User: The target is COX assembly mitochondrial protein from Protostomia.

Target sequence: MTESANTSKYADTTKGPLGLGDPNDTSLRKVELNVKIPQKMRDKARTEKCVELVKAFEECVRNNKFLFFMNCRAENKLMQECQGKWWNDEEFRKECTKEYLEERAEYRRTGITVIPNKLHR

Starting minibinder sequence: QPPSVELLMMLIGETANDIQIIIRWIKGGEDDSELAHEILRIKIRRFIDLVRQLEEAIEAILAQ

Modelled complex:
């Protein structure tokens, strides 16, 4: 049976159940590696790894209006250092890559984005 | 709490960099895929939305 010369059998396995791609494929396209995963890293660093420093900076800016350049330098420095640390963390990049692939696989199975779109803003 | 002006400026800058990268690849022939074009459209919409939020944030400050 697998000796069939019918190429349609092999073509269908690369498109997945909804024609959105193979949910089991773990390869990354260039734009995913260089745009989507970095975006996930930036978002996750701000909302999970550095959340308290981001909140402190935001509150400082709100309390100082147009004087934040002078009055919030320490808070900005701490926030930027934290974001930079996680940006350069290879294990964090692997974690974000794994999460992206899991989300992509679910999308390919269902056609539905499992993360709220507003989290991408 | 809506994002501050400074956070919005940071997000706008990051989004603009992403747009520039994707445009460079499409123009250079390195990535002219449907996915790259879809992501570009999404980033442009995000950029426009962030600029709108920035305008609102500035207006709120000026009304004080």
């Amino acid at each position: 049976m697998t000796e069939s010369a019918n190429t349609s059998k092999y073509a269908d396995t690369t498109k997945g159940p909804l024609g959105l791609g193979d949910p089991n494929d773990t390869s990354l396209r260039k734009v995913e590696l260089n745009v989507k995963i970095p975006q996930k890293m930036r978002d996750k660093a701000r909302t999970e790894k550095c959340v308290e420093l981001v909140k402190a900076f935001e509150e400082c800016v709100r309390n100082n209006k147009f004087l934040f350049f002078m009055n919030c330098r320490a808070e900005n420095k701490l926030m930027q250092e934290c974001q930079g640390k996680w940006w350069n963390d290879e294990e964090f990049r692997k974690e974000c890559t794994k999460e992206y692939l899991e989300e992509r696989a679910e999308y390919r199975r269902t056609g539905i984005t499992v993360i709220p779109n507003k989290l991408h803003r | 709490q809506p994002p501050s002006v400074e956070l919005l400026m940071m997000l706008i800058g990051e989004t603009a960099n992403d747009i520039q990268i994707i445009i460079r690849w499409i123009k250079g022939g390195e990535d002219d895929s449907e996915l790259a074009h879809e992501i570009l459209r999404i980033k442009i919409r995000r950029f426009i939305d962030l600029v709108r939020q920035l305008e609102e944030a500035i207006e709120a400050i000026l009304a004080q």

Reply: All structures and binding outcomes here are computed, and none is measured.

User: The first candidate is I22M. The binder's Ile22, in helix 1, rests against the target's Val31 and Val35. What happens?

Reply: Predicted affinity decreases, so the start remains the working design. Met22 touches the same valines, so the contacts don't explain the loss.

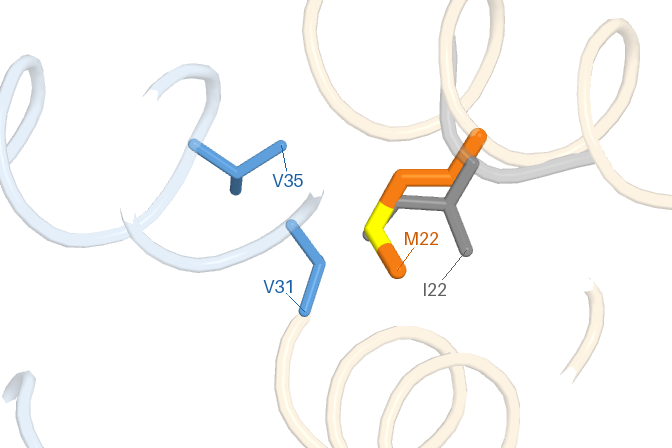
I22M beside target Val31 and Val35, with the old side chain gray, the new one orange and target residues blue. Throughout, dashed lines are the polar contacts of just the one model drawn; a bond that most other predictions lack is treated as absent in the text.

User: What about E14W? Glu14, in helix 1, forms salt bridges with target Arg42 and Arg46.

Reply: That is a large predicted loss, and it is dropped. The binder can no longer be placed reliably. Tryptophan removes a charge and adds a ring that may be too bulky here.

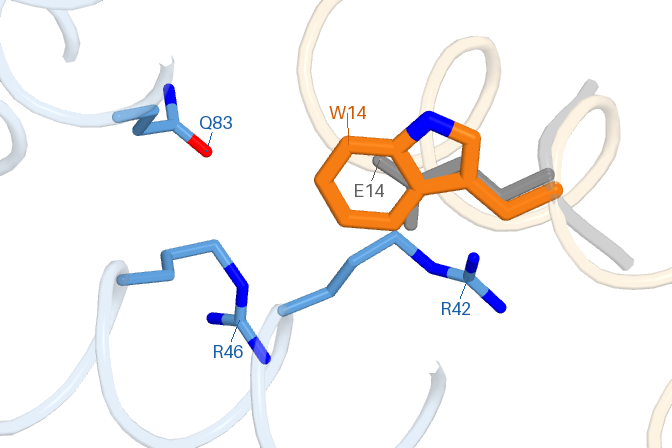
E14W with target Arg42, Arg46 and Gln83.

User: And W25D? Trp25, in helix 1, lies against target Lys30, Val31, Asn34 and Val35.

Reply: Computed binding goes up sharply, making this the working design. Asp25 hydrogen-bonds to target Asn34, while binder Ile21 and Asp31 gain contacts with target Val35 and Arg29, respectively. Removing the large ring probably lets its neighbors settle closer.

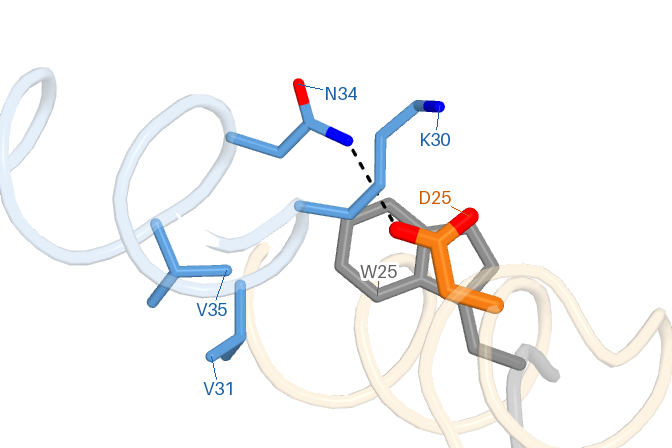
W25D with target Lys30, Val31, Asn34 and Val35.

User: Next is L11K+D18F, in helix 1. Leu11 grazes target Arg46, while Asp18 touches target Val35 and pairs with Arg42.

Reply: This is predicted to destabilize the complex greatly and is discarded. No dependable bound arrangement emerges. Losing a salt bridge or putting lysine near arginine could each contribute, but neither change is tested alone.

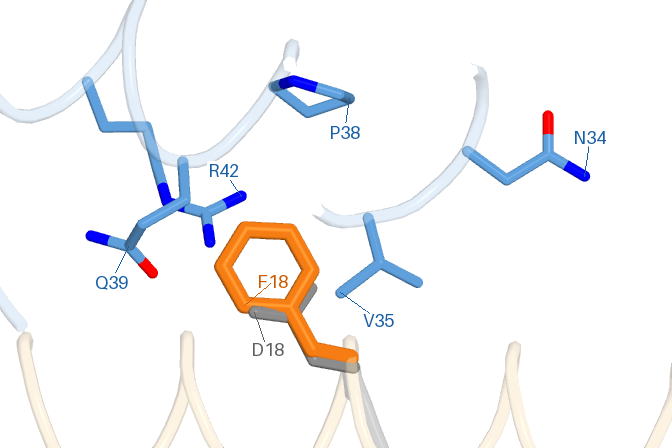
D18F, overlaid on the earlier pose, with target Asn34, Val35, Pro38, Gln39 and Arg42.

User: How does I39T fare? Ile39, in helix 2, contacts target Val31 and Lys36.

Reply: Predicted affinity increases, and Thr39 joins the working design. It keeps the Val31 contact, while binder Glu30 loses its salt bridge to target Lys30. The contacts offer no clear reason for the gain.

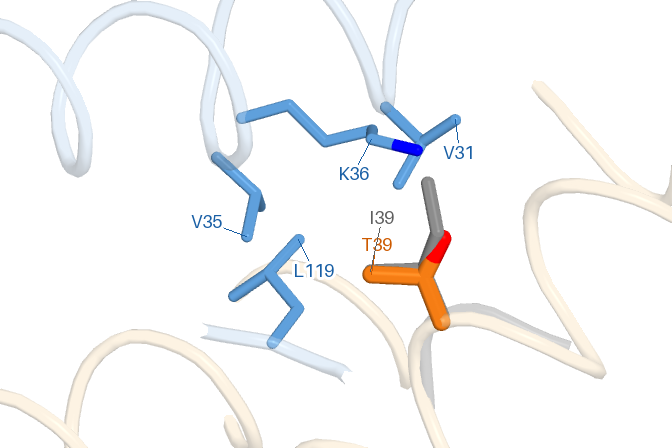
I39T with target Val31, Val35, Lys36 and Leu119.

User: Consider S4R+D31L, both in loops. Ser4 hydrogen-bonds to target Glu58 and touches Val61. Asp31 pairs with target Arg29 and hydrogen-bonds to the backbone of Lys30 and Val31.

Reply: Computed binding goes down steeply, so neither stays. The binder shifts, leaving Arg4 without a lasting partner and Leu31 against target Tyr10. The likely cause is losing polar anchors at both ends of helix 1.

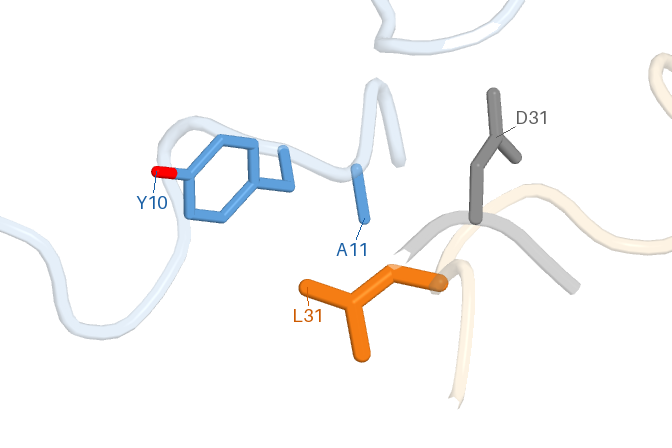
D31L, with the old binder overlaid on the new pose, near target Tyr10 and Ala11.

User: What of E6G+D25L, in helix 1? Glu6 lies against target Phe57, Val61 and Phe68, and Asp25 hydrogen-bonds to target Asn34.

Reply: The pair is expected to help, and both enter the working design. Gly6 only skims its patch, Leu25 meets target Lys30 and Val31, and binder Glu30 regains its salt bridge. Taking a charge off a hydrophobic surface may matter, as may leucine's nonpolar contact, but their shares are unknown.

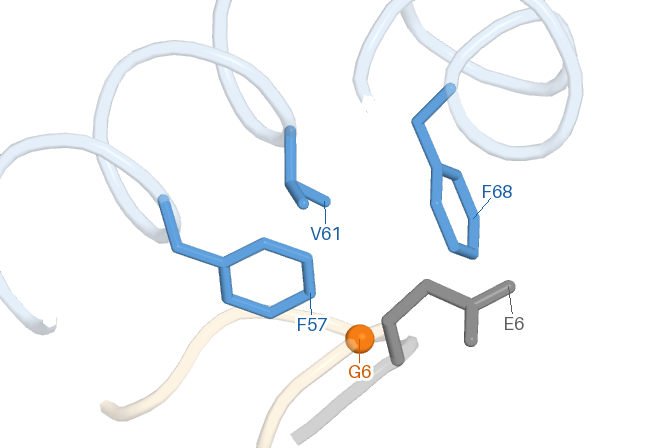
E6G with target Phe57, Val61 and Phe68.

User: Then S4T+G6A? Ser4 hydrogen-bonds to target Glu58, and Gly6 hardly reaches target Phe57, Val61 and Phe68.

Reply: Predicted affinity holds steady, and the working design stands. Thr4 preserves the hydrogen bonds and adds contact with target Arg62, while Ala6 sits against the hydrophobic patch. The extra contact brings no evident benefit.

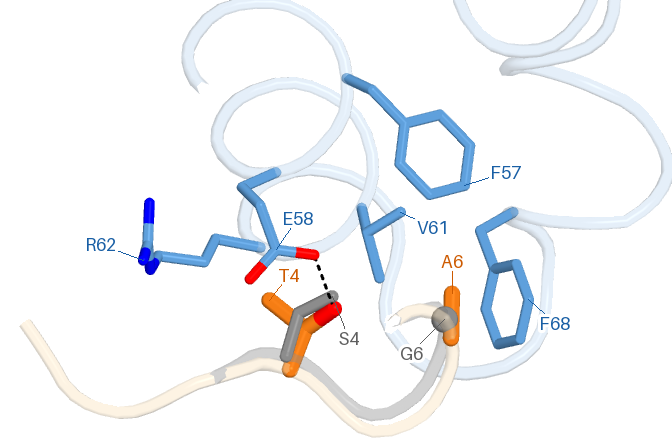
S4T+G6A with target Phe57, Glu58, Val61, Arg62 and Phe68.

User: What does L62A do? Leu62, in helix 2, leans on target Phe66.

Reply: Computed binding is about the same, so leucine stays. Ala62 scarcely reaches the ring, but binder Ile58 and Ile61 may cover it well enough.

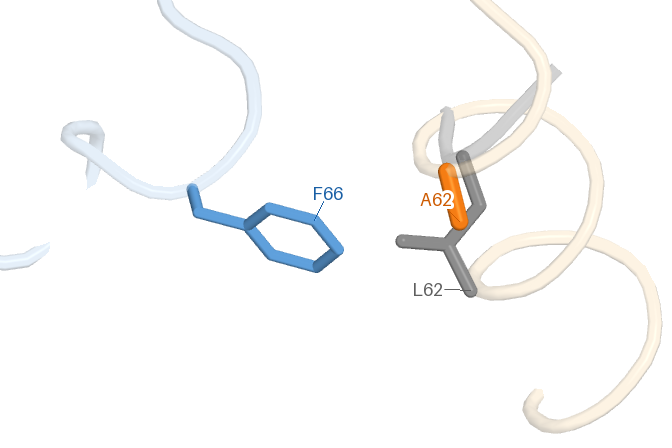
L62A with target Phe66.

User: And E14S, at the glutamate that pairs with target Arg42 and Arg46?

Reply: The prediction is essentially unchanged, and Glu14 is retained. Ser14 touches Arg42 but makes neither salt bridge. This suggests that tryptophan's problem is its bulk more than the missing charge.

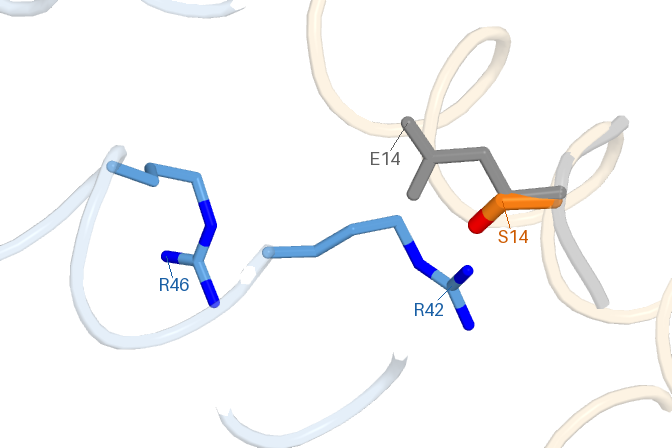
E14S with target Arg42 and Arg46.

User: How about I42E? Ile42, in helix 2, just brushes target Asn117.

Reply: It is expected neither to help nor to hurt, and is left out. Glu42 forms a salt bridge with target Lys36, perhaps offset by the cost of drawing both charges away from water.

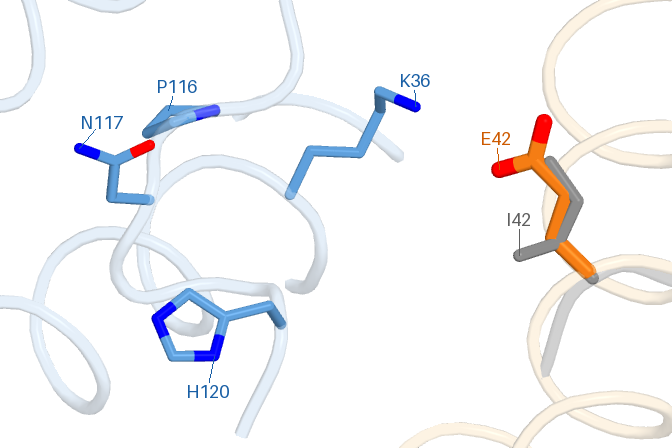
I42E with target Lys36, Pro116, Asn117 and His120.

User: Suppose they are combined as S4T+I42E, replacing the serine bonded to target Glu58 and the isoleucine near target Asn117?

Reply: Predicted affinity stays level, so the pair is not adopted. Thr4 holds Glu58, Glu42 pairs with target Lys36, and binder Leu7 adds a backbone hydrogen bond to Glu58, apparently to little net effect.

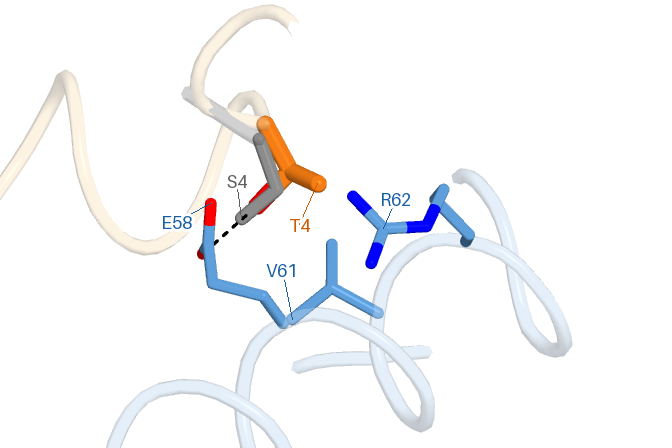
S4T with target Glu58, Val61 and Arg62.

User: And S4R+I42L, starting from those same contacts with target Glu58 and Asn117?

Reply: This candidate is a predicted loss and is set aside. Arg4 trades the hydrogen bonds for a salt bridge with Glu58, Leu42 has no consistent partner, and binder Pro2 loses its backbone bond to target Arg62. Both candidates carrying Arg4 fare poorly, hinting that a small hydroxyl side chain fits better, though neither isolates it.

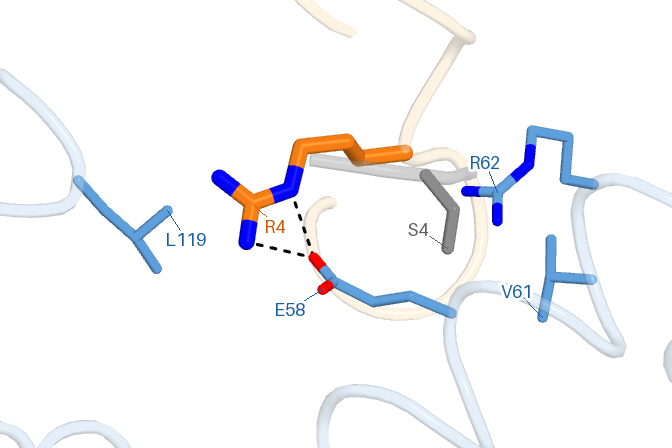
S4R with target Glu58, Val61, Arg62 and Leu119.

User: What happens with E30I? Glu30, in the loop between the helices, makes a salt bridge with target Lys30.

Reply: Computed binding hardly moves, and the glutamate stays. Ile30 still rests against Lys30, so the charge pairing seems dispensable.

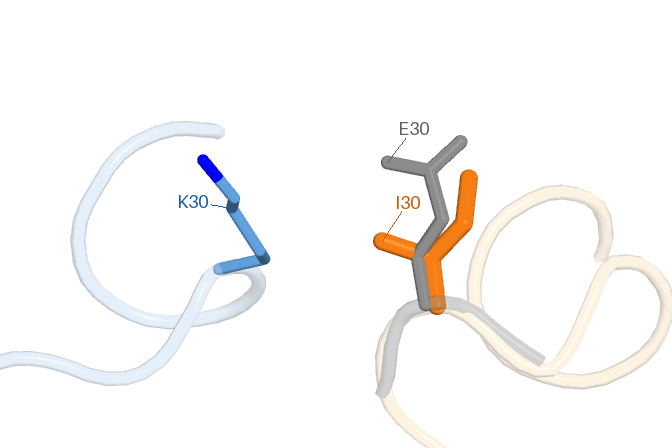
E30I with target Lys30.

User: Next is L7F+E59K. Leu7, in helix 1, touches target Glu58, while Glu59, in helix 2, has no regular target partner.

Reply: There is no clear predicted gain or loss, and neither is kept. Phe7 also reaches target Arg46, Val54 and Met79, and Lys59 remains unengaged. Binder Met10 loses Arg46, so the ring may simply exchange one contact for another.

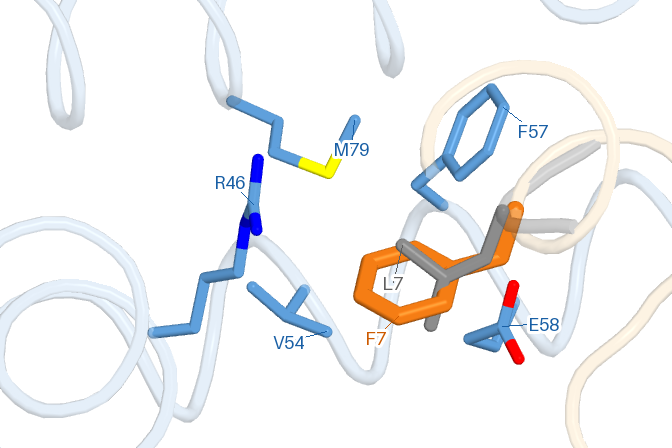
L7F with target Arg46, Val54, Phe57, Glu58 and Met79.

User: What about S4T+E14S? Ser4 bonds to target Glu58, and Glu14 to target Arg42 and Arg46.

Reply: The complex is predicted to be about as stable, leaving the working design in place. Thr4 keeps the hydrogen bonds and Ser14 touches Arg42, while binder Met10 loses target Arg46 and Met79. This agrees with the earlier tolerance of both changes.

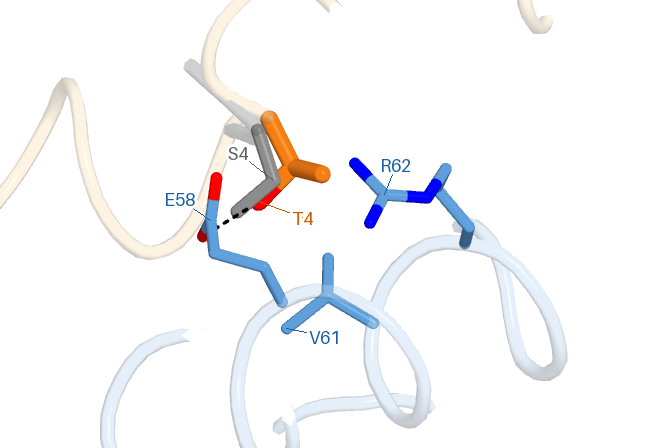
S4T with target Glu58, Val61 and Arg62.

User: And L35I+R46D, in helix 2? Leu35 contacts target Val31 and Glu32, and the binder's Arg46 grazes target Gln39.

Reply: Expected affinity is similar, so neither carries forward. Ile35 keeps both partners, as suits a similar hydrophobic side chain, and Asp46 finds no lasting contact.

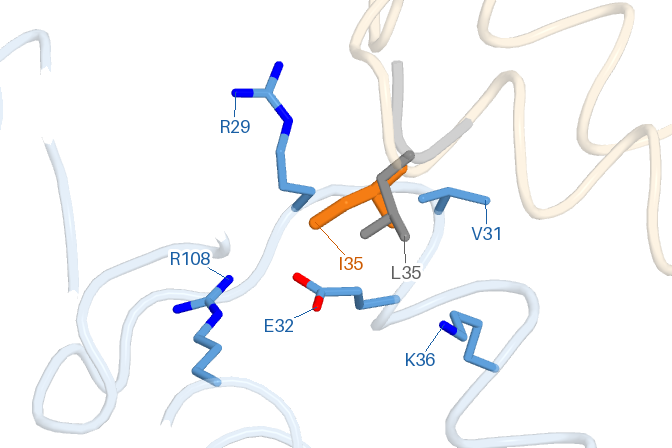
L35I with target Arg29, Val31, Glu32, Lys36 and Arg108.

User: How does P3L+R46E compare? Pro3, in the opening loop, lightly touches target Glu58 and Arg62, and binder Arg46 skims target Gln39.

Reply: Computed binding is comparable, and the working design stands. Leu3 reaches target Leu119 and His120, and Glu46 pairs with target Lys118. These lie near the target's chain end, where mobility may limit their value.

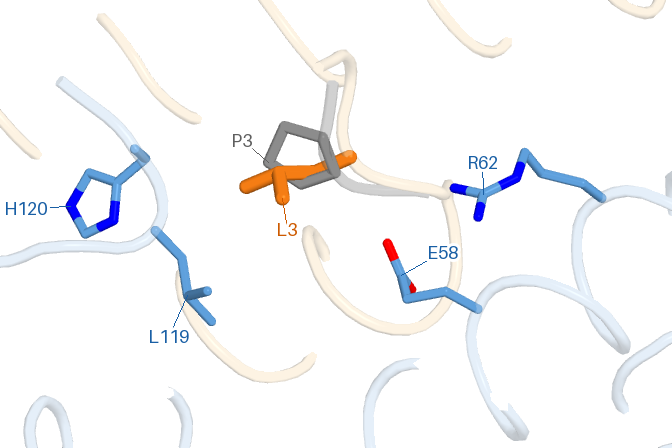
P3L with target Glu58, Arg62, Leu119 and His120.

User: Which design ranks best overall?

Reply: It is the one carrying E6G+W25L+I39T, a large predicted gain over the start with a confidently modelled interface.

Its sequence: QPPSVGLLMMLIGETANDIQIIIRLIKGGEDDSELAHETLRIKIRRFIDLVRQLEEAIEAILAQ

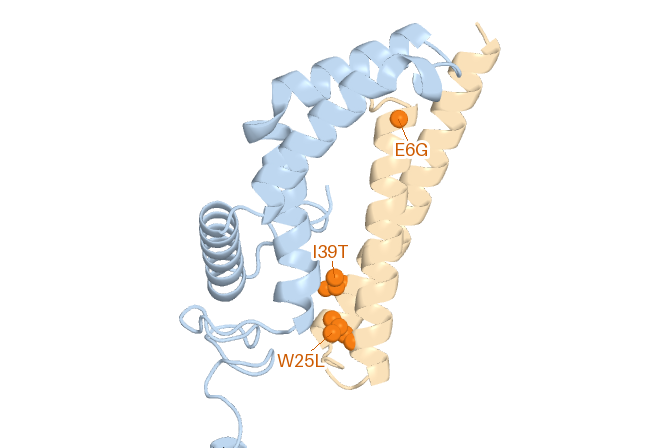
The whole complex, with the target pale blue, the binder pale orange and side chains that differ from the start as orange spheres.

User: What does this target want from a binder?

Reply: The predictions favor moderately sized, mostly nonpolar side chains around target Val31 and Val35, supplied by binder Ile21, Ile22, Leu25, Leu35 and Thr39. Aspartate also serves at 25, but tryptophan there and methionine at 22 are disfavored. Further along, binder Ile58, Ile61 and Leu62 cover target Phe66, with alanine tolerated at 62.

The likely polar anchors are serine or threonine at binder position 4 for target Glu58, binder Asp18 for target Arg42, and binder Asp31 for target Arg29 and the adjoining backbone. The evidence for each comes from paired changes, as does the apparent preference for glycine or alanine at binder position 6, facing target Phe57, Val61 and Phe68.

Binder position 14 accepts glutamate or serine, but tryptophan is best avoided, as are large replacements for the anchors. Extra salt bridges from binder positions 42 and 46 bring no predicted gain, so the predictions favor a good fit over simply adding contacts.